The target is a YlbF family regulator.

Target sequence: MDQLHQLSGELQRNHTMLASATNFIQAQTMRKRVDELTAEQSRLMDELVELYPDAEARDRYRALSSRIEELQKQIKTSQDIQELRELEGKIESTVGEWVHHFQSMVAALMGAPPPQNA

Starting binder sequence: MSIYRLLNRFLLQYLLSKALSFDDDDDGRLARVYRRRAERAFRDWAAEDPEAEEAYERFRRRR

Structure prediction before any mutation:
Amino acid sequence: MDQLHQLSGELQRNHTMLASATNFIQAQTMRKRVDELTAEQSRLMDELVELYPDAEARDRYRALSSRIEELQKQIKTSQDIQELRELEGKIESTVGEWVHHFQSMVAALMGAPPPQNA
Amino acid sequence: MSIYRLLNRFLLQYLLSKALSFDDDDDGRLARVYRRRAERAFRDWAAEDPEAEEAYERFRRRR
Repeated sequence: MDQLHQLSGELQRNHTMLASATNFIQAQTMRKRVDELTAEQSRLMDELVELYPDAEARDRYRALSSRIEELQKQIKTSQDIQELRELEGKIESTVGEWVHHFQSMVAALMGAPPPQNA
Repeated sequence: MSIYRLLNRFLLQYLLSKALSFDDDDDGRLARVYRRRAERAFRDWAAEDPEAEEAYERFRRRR
């Protein structure tokens, strides 16, 4: 809980500073800090998932994460406009599933009801 | 305090950071995907947090 609060607040401040940057050096410094904090967020997310008791749920998280990474690679290397449209739809849907699944797992860890669909 | 206030704010920041990591890509497709997901997380956070609701409405009016 405290780590989630701290990282979210620090990232918000750094995103604000990046948006107000007035030169390339300042922007690159803030961009690098944002990247570092994002890596720390990812590590925290993985740690929270490892705490979840059901192995099947943990496996699904990792499968969704791997699917997202694979789709990112395919989008970066494709030269076919139709394929890119299909991949964009797939990755957006897969990120949505990943978000919902992550929320469900963390909510359960904290004793909260499952997330409501938006 | 709803855990979803924290989760939605956390996910908003994560998704914005992911979009930024792809800003230098040639066609911006991945950045655009992550920005759309970030906007959804922003809307979800605004539904849970009155302070976020105010910020979200400012964001919508400027865009």

All structures and outcomes here come from computation, and none has been measured experimentally.

## Round 1: L11F/Y14R

L11F/Y14R is predicted to make the binder far less sticky toward the target. Both sites lie on the binder's first helix. Its Leu11 rests on the target's Phe102 and Gln103, whereas phenylalanine keeps Phe102 and reaches Met45, Trp98 and Val99. The binder's Tyr14 lies against target Thr38, Gln41, Met45 and Trp98; arginine gives up Thr38 and hydrogen-bonds to Ser42 and Tyr61. Placing a charge beside methionine and tryptophan may cost more than those bonds return, though either mutation could be responsible.

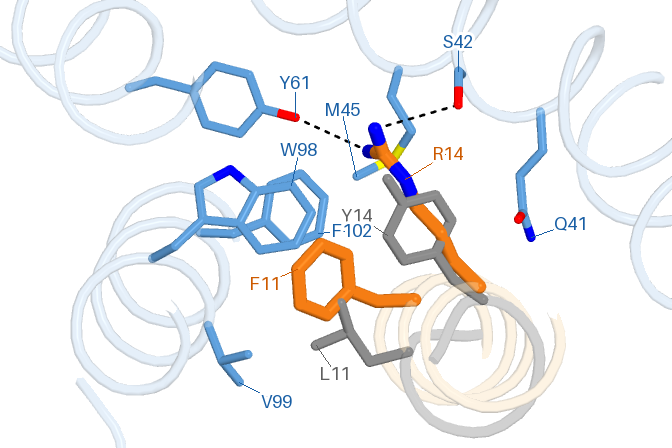
L11F/Y14R, with old side chains gray, new ones orange and target residues, including Met45, Trp98 and Phe102, blue. Dashes in these pictures mark polar contacts in a single prediction; a bond that most other predictions lack is treated as absent in the text.

## Round 2: Q13N/Y14E

The Q13N/Y14E variant's predicted affinity sinks below the running best. The binder's Gln13 lies along target Ser8, Leu11 and Gln12; the shorter asparagine stays there and adds hydrogen bonds involving Ser8 and His15. Glutamate at binder position 14 bonds to target Gln41 but loses Thr38. Again a charge replaces a ring beside the target's Met45 and Trp98, a plausible liability that this pair cannot isolate.

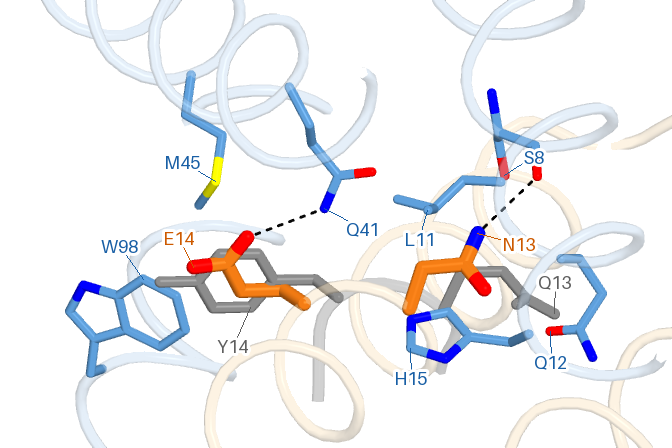
Q13N/Y14E beside target Ser8, His15, Gln41, Met45 and Trp98.

## Round 3: Q13L

Q13L yields a binder whose computed affinity is about that of the running best, so it is not kept. Leucine covers the same target residues as glutamine: Ser8, Leu11 and Gln12. A similarly sized side chain apparently serves here without an amide.

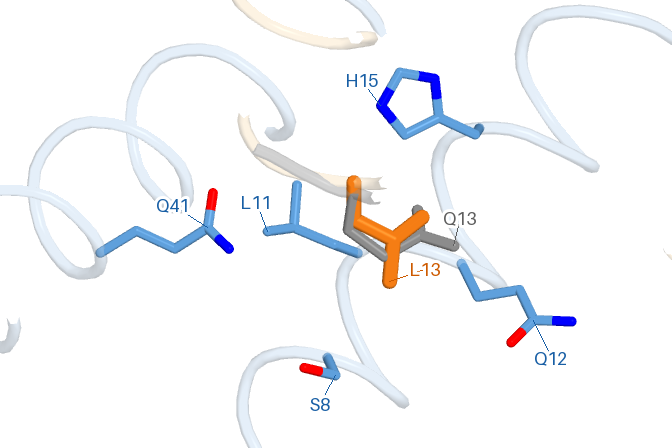
Q13L with target Ser8, Leu11 and Gln12.

## Round 4: R63Q

The modelled interaction of the R63Q variant gains strength over the running best, and the mutation is carried forward. This is the binder's last residue, and neither arginine nor glutamine holds a steady contact with the target. The backbone of the binder's Phe10 also loses a hydrogen bond to target Gln41, so the contacts do not explain the gain.

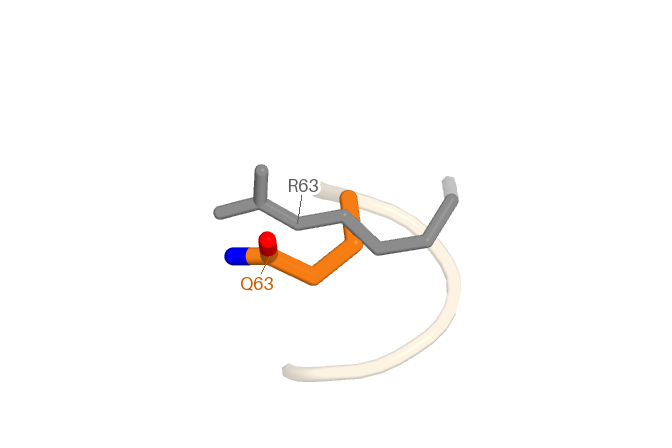
R63Q, with no target residue near enough to draw.

## Round 5: K18M

With K18M, the binder's predicted affinity falls. Lysine and methionine at this first-helix position both only graze the target's Thr38 and Gln72. Elsewhere, the binder's Arg36 loses its salt bridge to target Glu88. Lysine's charge may suit these polar surroundings, but the local contacts offer little explanation.

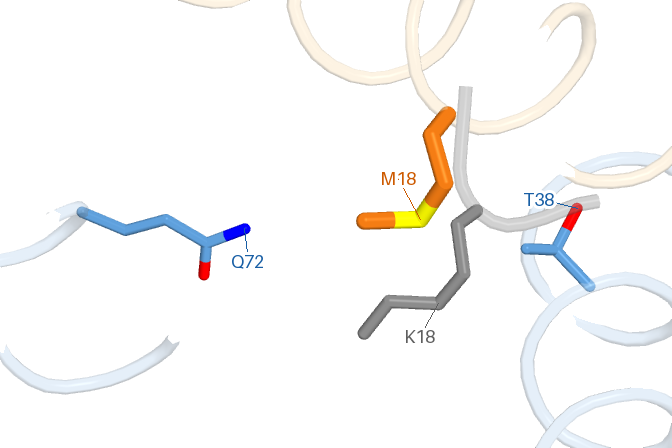
K18M near target Thr38 and Gln72.

## Round 6: F22L

For F22L, expected affinity is much lower than for the running best. The binder's Phe22, at the end of the first helix, lies across target Gln72 and Lys76. Leucine loses Lys76 and scarcely reaches Gln72. A flat ring can cover the aliphatic stems of such polar residues, and losing that cover probably accounts for the drop.

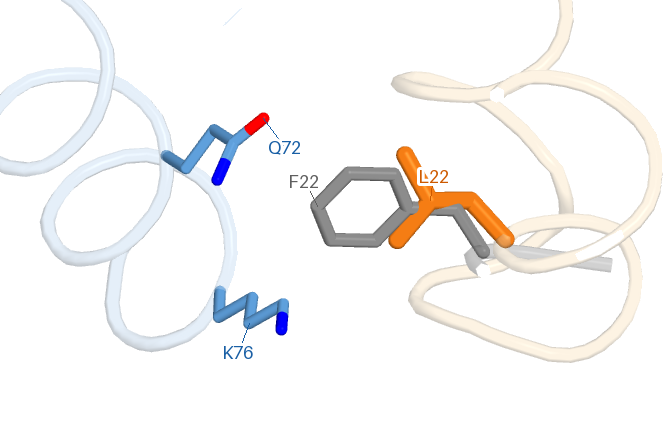
F22L with target Gln72 and Lys76.

## Round 7: Y34W/R37H

Y34W/R37H leaves the binder less sticky in the prediction. Both sites are on its second helix. Tryptophan preserves Tyr34's hydrogen bond to target Gln72 and its contact with Val95, and adds Ile68. Histidine, like Arg37, sits against target Glu92 and Val95, and adds hydrogen bonds to Glu92. Despite these additions, losing a positive charge beside a glutamate may hurt, and the binder's Tyr4 also loses hold of target Pro113 and Pro115.

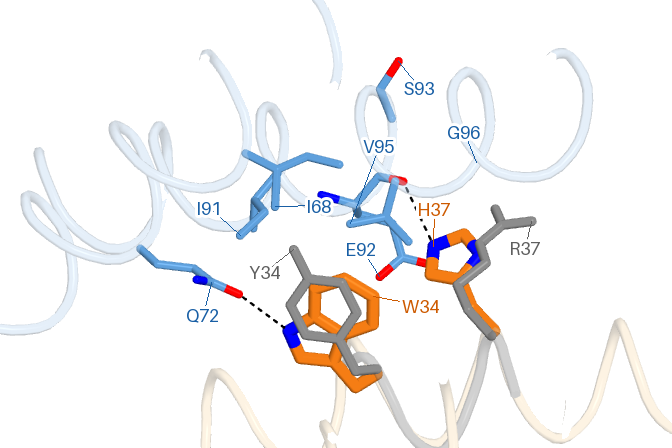
Y34W/R37H with target Ile68, Gln72, Glu92 and Val95.

## Round 8: K18N/F22Y

The computed affinity of K18N/F22Y drops far below the running best. Asparagine at binder position 18 retains only a glancing contact with target Thr38. Tyrosine at 22, much like leucine, loses target Lys76 and only brushes Gln72. A ring alone may therefore be insufficient, with the hydroxyl perhaps preventing it from seating, although K18N could share the blame.

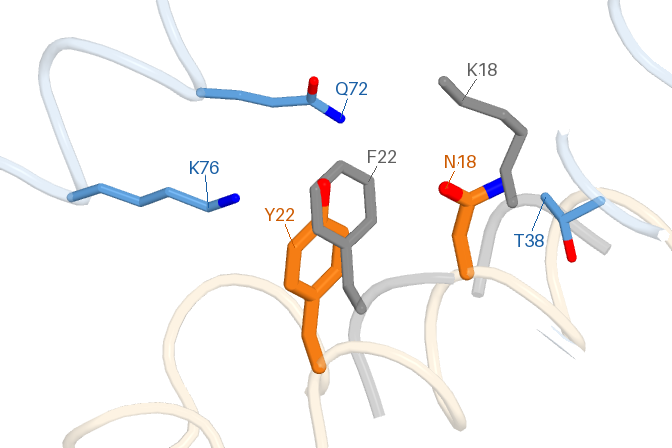
K18N/F22Y near target Thr38, Gln72 and Lys76.

## Round 9: R9S/R29L

R9S/R29L yields a looser binder in the model. On the binder's first helix, Arg9 now only skims target Gln12, and serine skims His15. On the second, Arg29 lies against target Leu84 and forms a salt bridge with Glu88. Leucine touches both and adds Ile75, but cannot pair with the charge. The lost bridge is the likelier cause, though it is not tested alone.

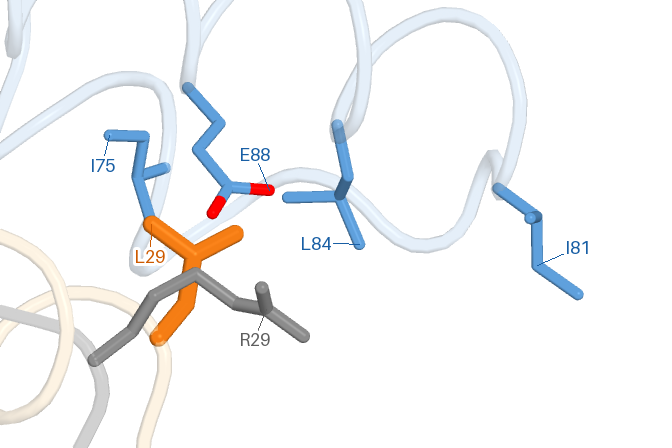
R29L with target Ile75, Leu84 and Glu88.

## Round 10: L6Q/R9I

The interaction is predicted to strengthen with L6Q/R9I, and both mutations join R63Q in the running best. Neither leucine nor glutamine at binder position 6 has a steady partner, and isoleucine at 9 trades a faint contact with target Gln12 for one with His15. The gains appear further along the binder's helix: Phe10 meets target His15, Gln13 meets Ala19, and Tyr14 hydrogen-bonds to Ser42. The pair may help indirectly, by changing how the helix settles.

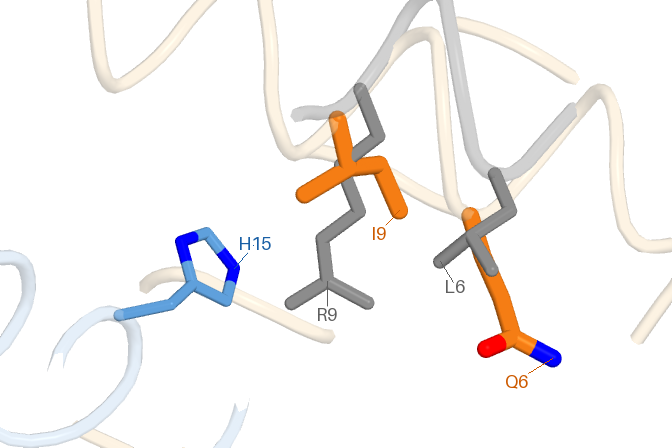
L6Q/R9I near target His15, with the old binder laid onto the new pose.

## Round 11: I9M/S17N

When the binder takes I9M/S17N, its modelled affinity declines. Methionine at position 9 loses the faint touch on target His15. The binder's Ser17 rests on target Leu18 and hydrogen-bonds to Thr38; asparagine keeps only Leu18. Binder Gln13 and Leu20 also let go of target Thr22. A small hydroxyl may fit here better than an amide, though the two mutations are not separated.

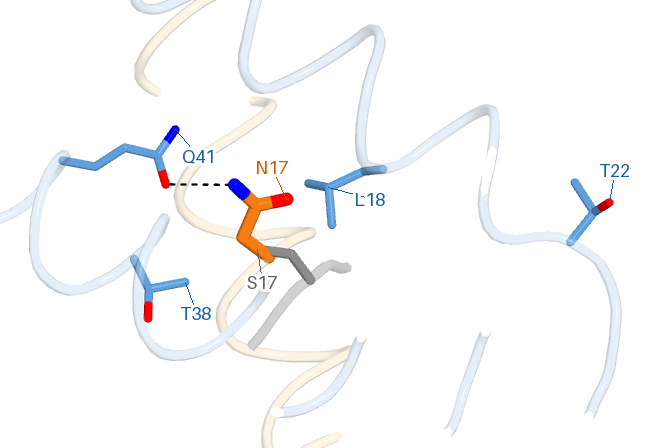
S17N with target Leu18, Thr22 and Thr38.

## Round 12: Q13G

Predicted affinity for Q13G is lower than for the running best. The binder's Gln13 now lies against target His15 and Ala19 and hydrogen-bonds to Thr22. Glycine leaves only a trace of the His15 contact, and binder Arg60 loses its own bond to Thr22. Since leucine was tolerated in the earlier design, the cost probably reflects lost bulk, or glycine's tendency to loosen helices, more than the missing amide.

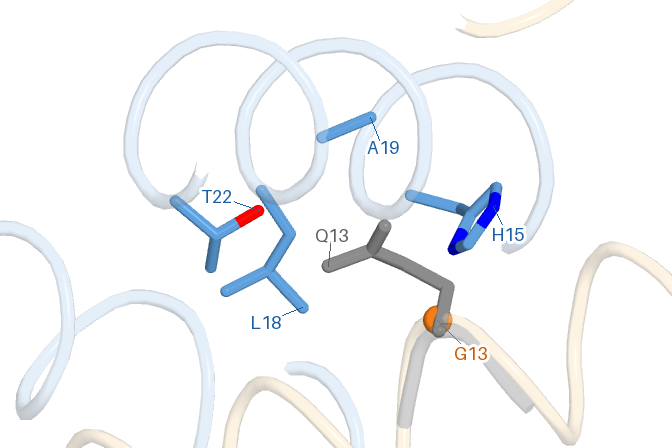
Q13G with target His15, Ala19 and Thr22.

## Round 13: R37H

R37H on its own is computed to make the binder much less sticky. As in round 7, histidine keeps arginine's contacts with target Glu92 and Val95 and adds hydrogen bonds to Glu92. Meanwhile, the binder's Leu7 and Asn8 lose target Gln103. Both histidine variants fare worse, suggesting that a long, positive side chain is worth more beside this glutamate than extra bonds from a mostly neutral ring.

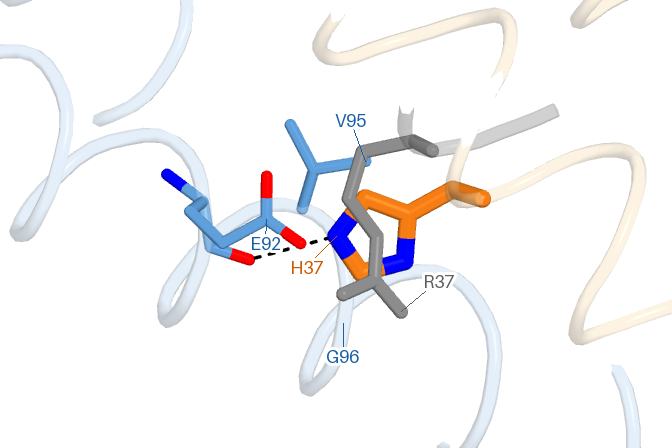
R37H with target Glu92, Val95 and Gly96.

## Round 14: Y14I/F22L

The Y14I/F22L variant's expected affinity sinks well below the running best. Isoleucine at binder position 14 retains target Gln41, Met45 and Trp98 but loses tyrosine's hydrogen bond to Ser42. Leucine at 22 again has little hold on target Gln72 and Lys76, and the binder shifts its pose. F22L was very costly alone, so this says little about isoleucine.

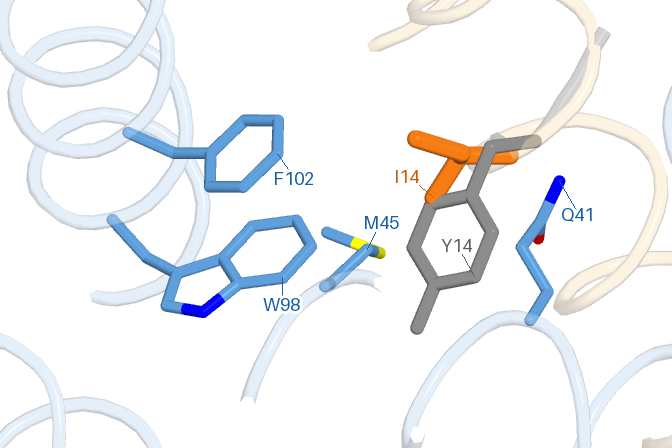
Y14I with target Gln41, Met45 and Trp98, the old binder laid onto the new pose.

## Round 15: F10Y/R29L

F10Y/R29L yields a binder predicted to hold more loosely. The binder's Phe10 sits against target Leu11, His15 and Gln41; tyrosine keeps the first two and makes hydrogen bonds involving Gln12 and Gln41. Leucine at binder position 29 again gains target Ile75 while giving up the salt bridge to Glu88. Two setbacks sharing R29L point toward that bridge without proving its role.

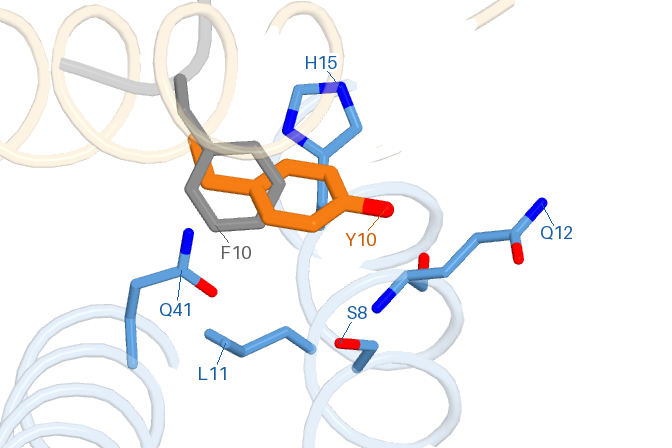
F10Y with target Leu11, Gln12, His15 and Gln41.

## Round 16: Y4L/F10L

With Y4L/F10L, the modelled interaction gains strength over the running best, and both mutations are kept. The binder's Tyr4 has only a light touch on target Gln103 and Ala107, whereas leucine settles against Ala112 and Pro113 in a target loop. Leucine at binder position 10 keeps target Leu11 and His15 and releases Gln41. Compact aliphatic side chains may seat more easily at these sites, but neither mutation can be credited alone.

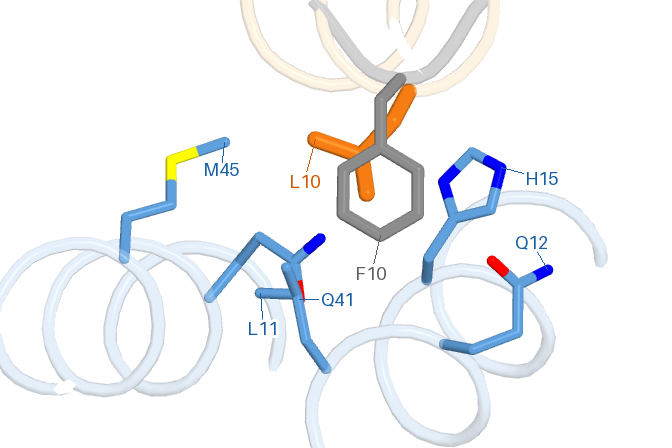
F10L with target Leu11, His15 and Gln41.

## What the target wants from a binder

The best design carries Y4L/L6Q/R9I/F10L/R63Q and is predicted to bind far more strongly than the starting one.

Final sequence: MSILRQLNILLLQYLLSKALSFDDDDDGRLARVYRRRAERAFRDWAAEDPEAEEAYERFRRRQ

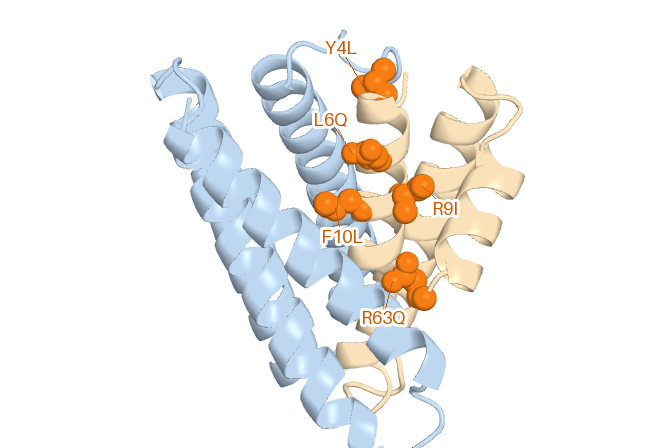
The final complex, with the target pale blue, the binder pale orange and side chains that differ from the start as orange spheres.

The predictions favor a nonpolar face on the binder's first helix: Ile3 and Leu4 against the target's Met110, Ala112 and Pro113, Leu7 against Val106, Leu10 against Leu11 and His15, and Leu11 against Trp98 and Phe102. Binder position 13 seems to need some bulk, position 14 a tyrosine over target Met45 and Trp98, and position 17 a small hydroxyl for target Thr38, although the evidence at 14 and 17 comes from paired mutations.

The clearest preferences, each tested alone, are for binder Phe22 across target Gln72 and Lys76 and binder Arg37 beside target Glu92. Keeping Lys18 is also favored, as probably is Arg29 for its salt bridge to target Glu88. The predictions argue against glycine at binder position 13, leucine or tyrosine at 22, histidine at 37 and, less certainly, a charge at 14. Added hydrogen bonds alone are a poor guide, since several variants gain them and are still predicted to bind more weakly.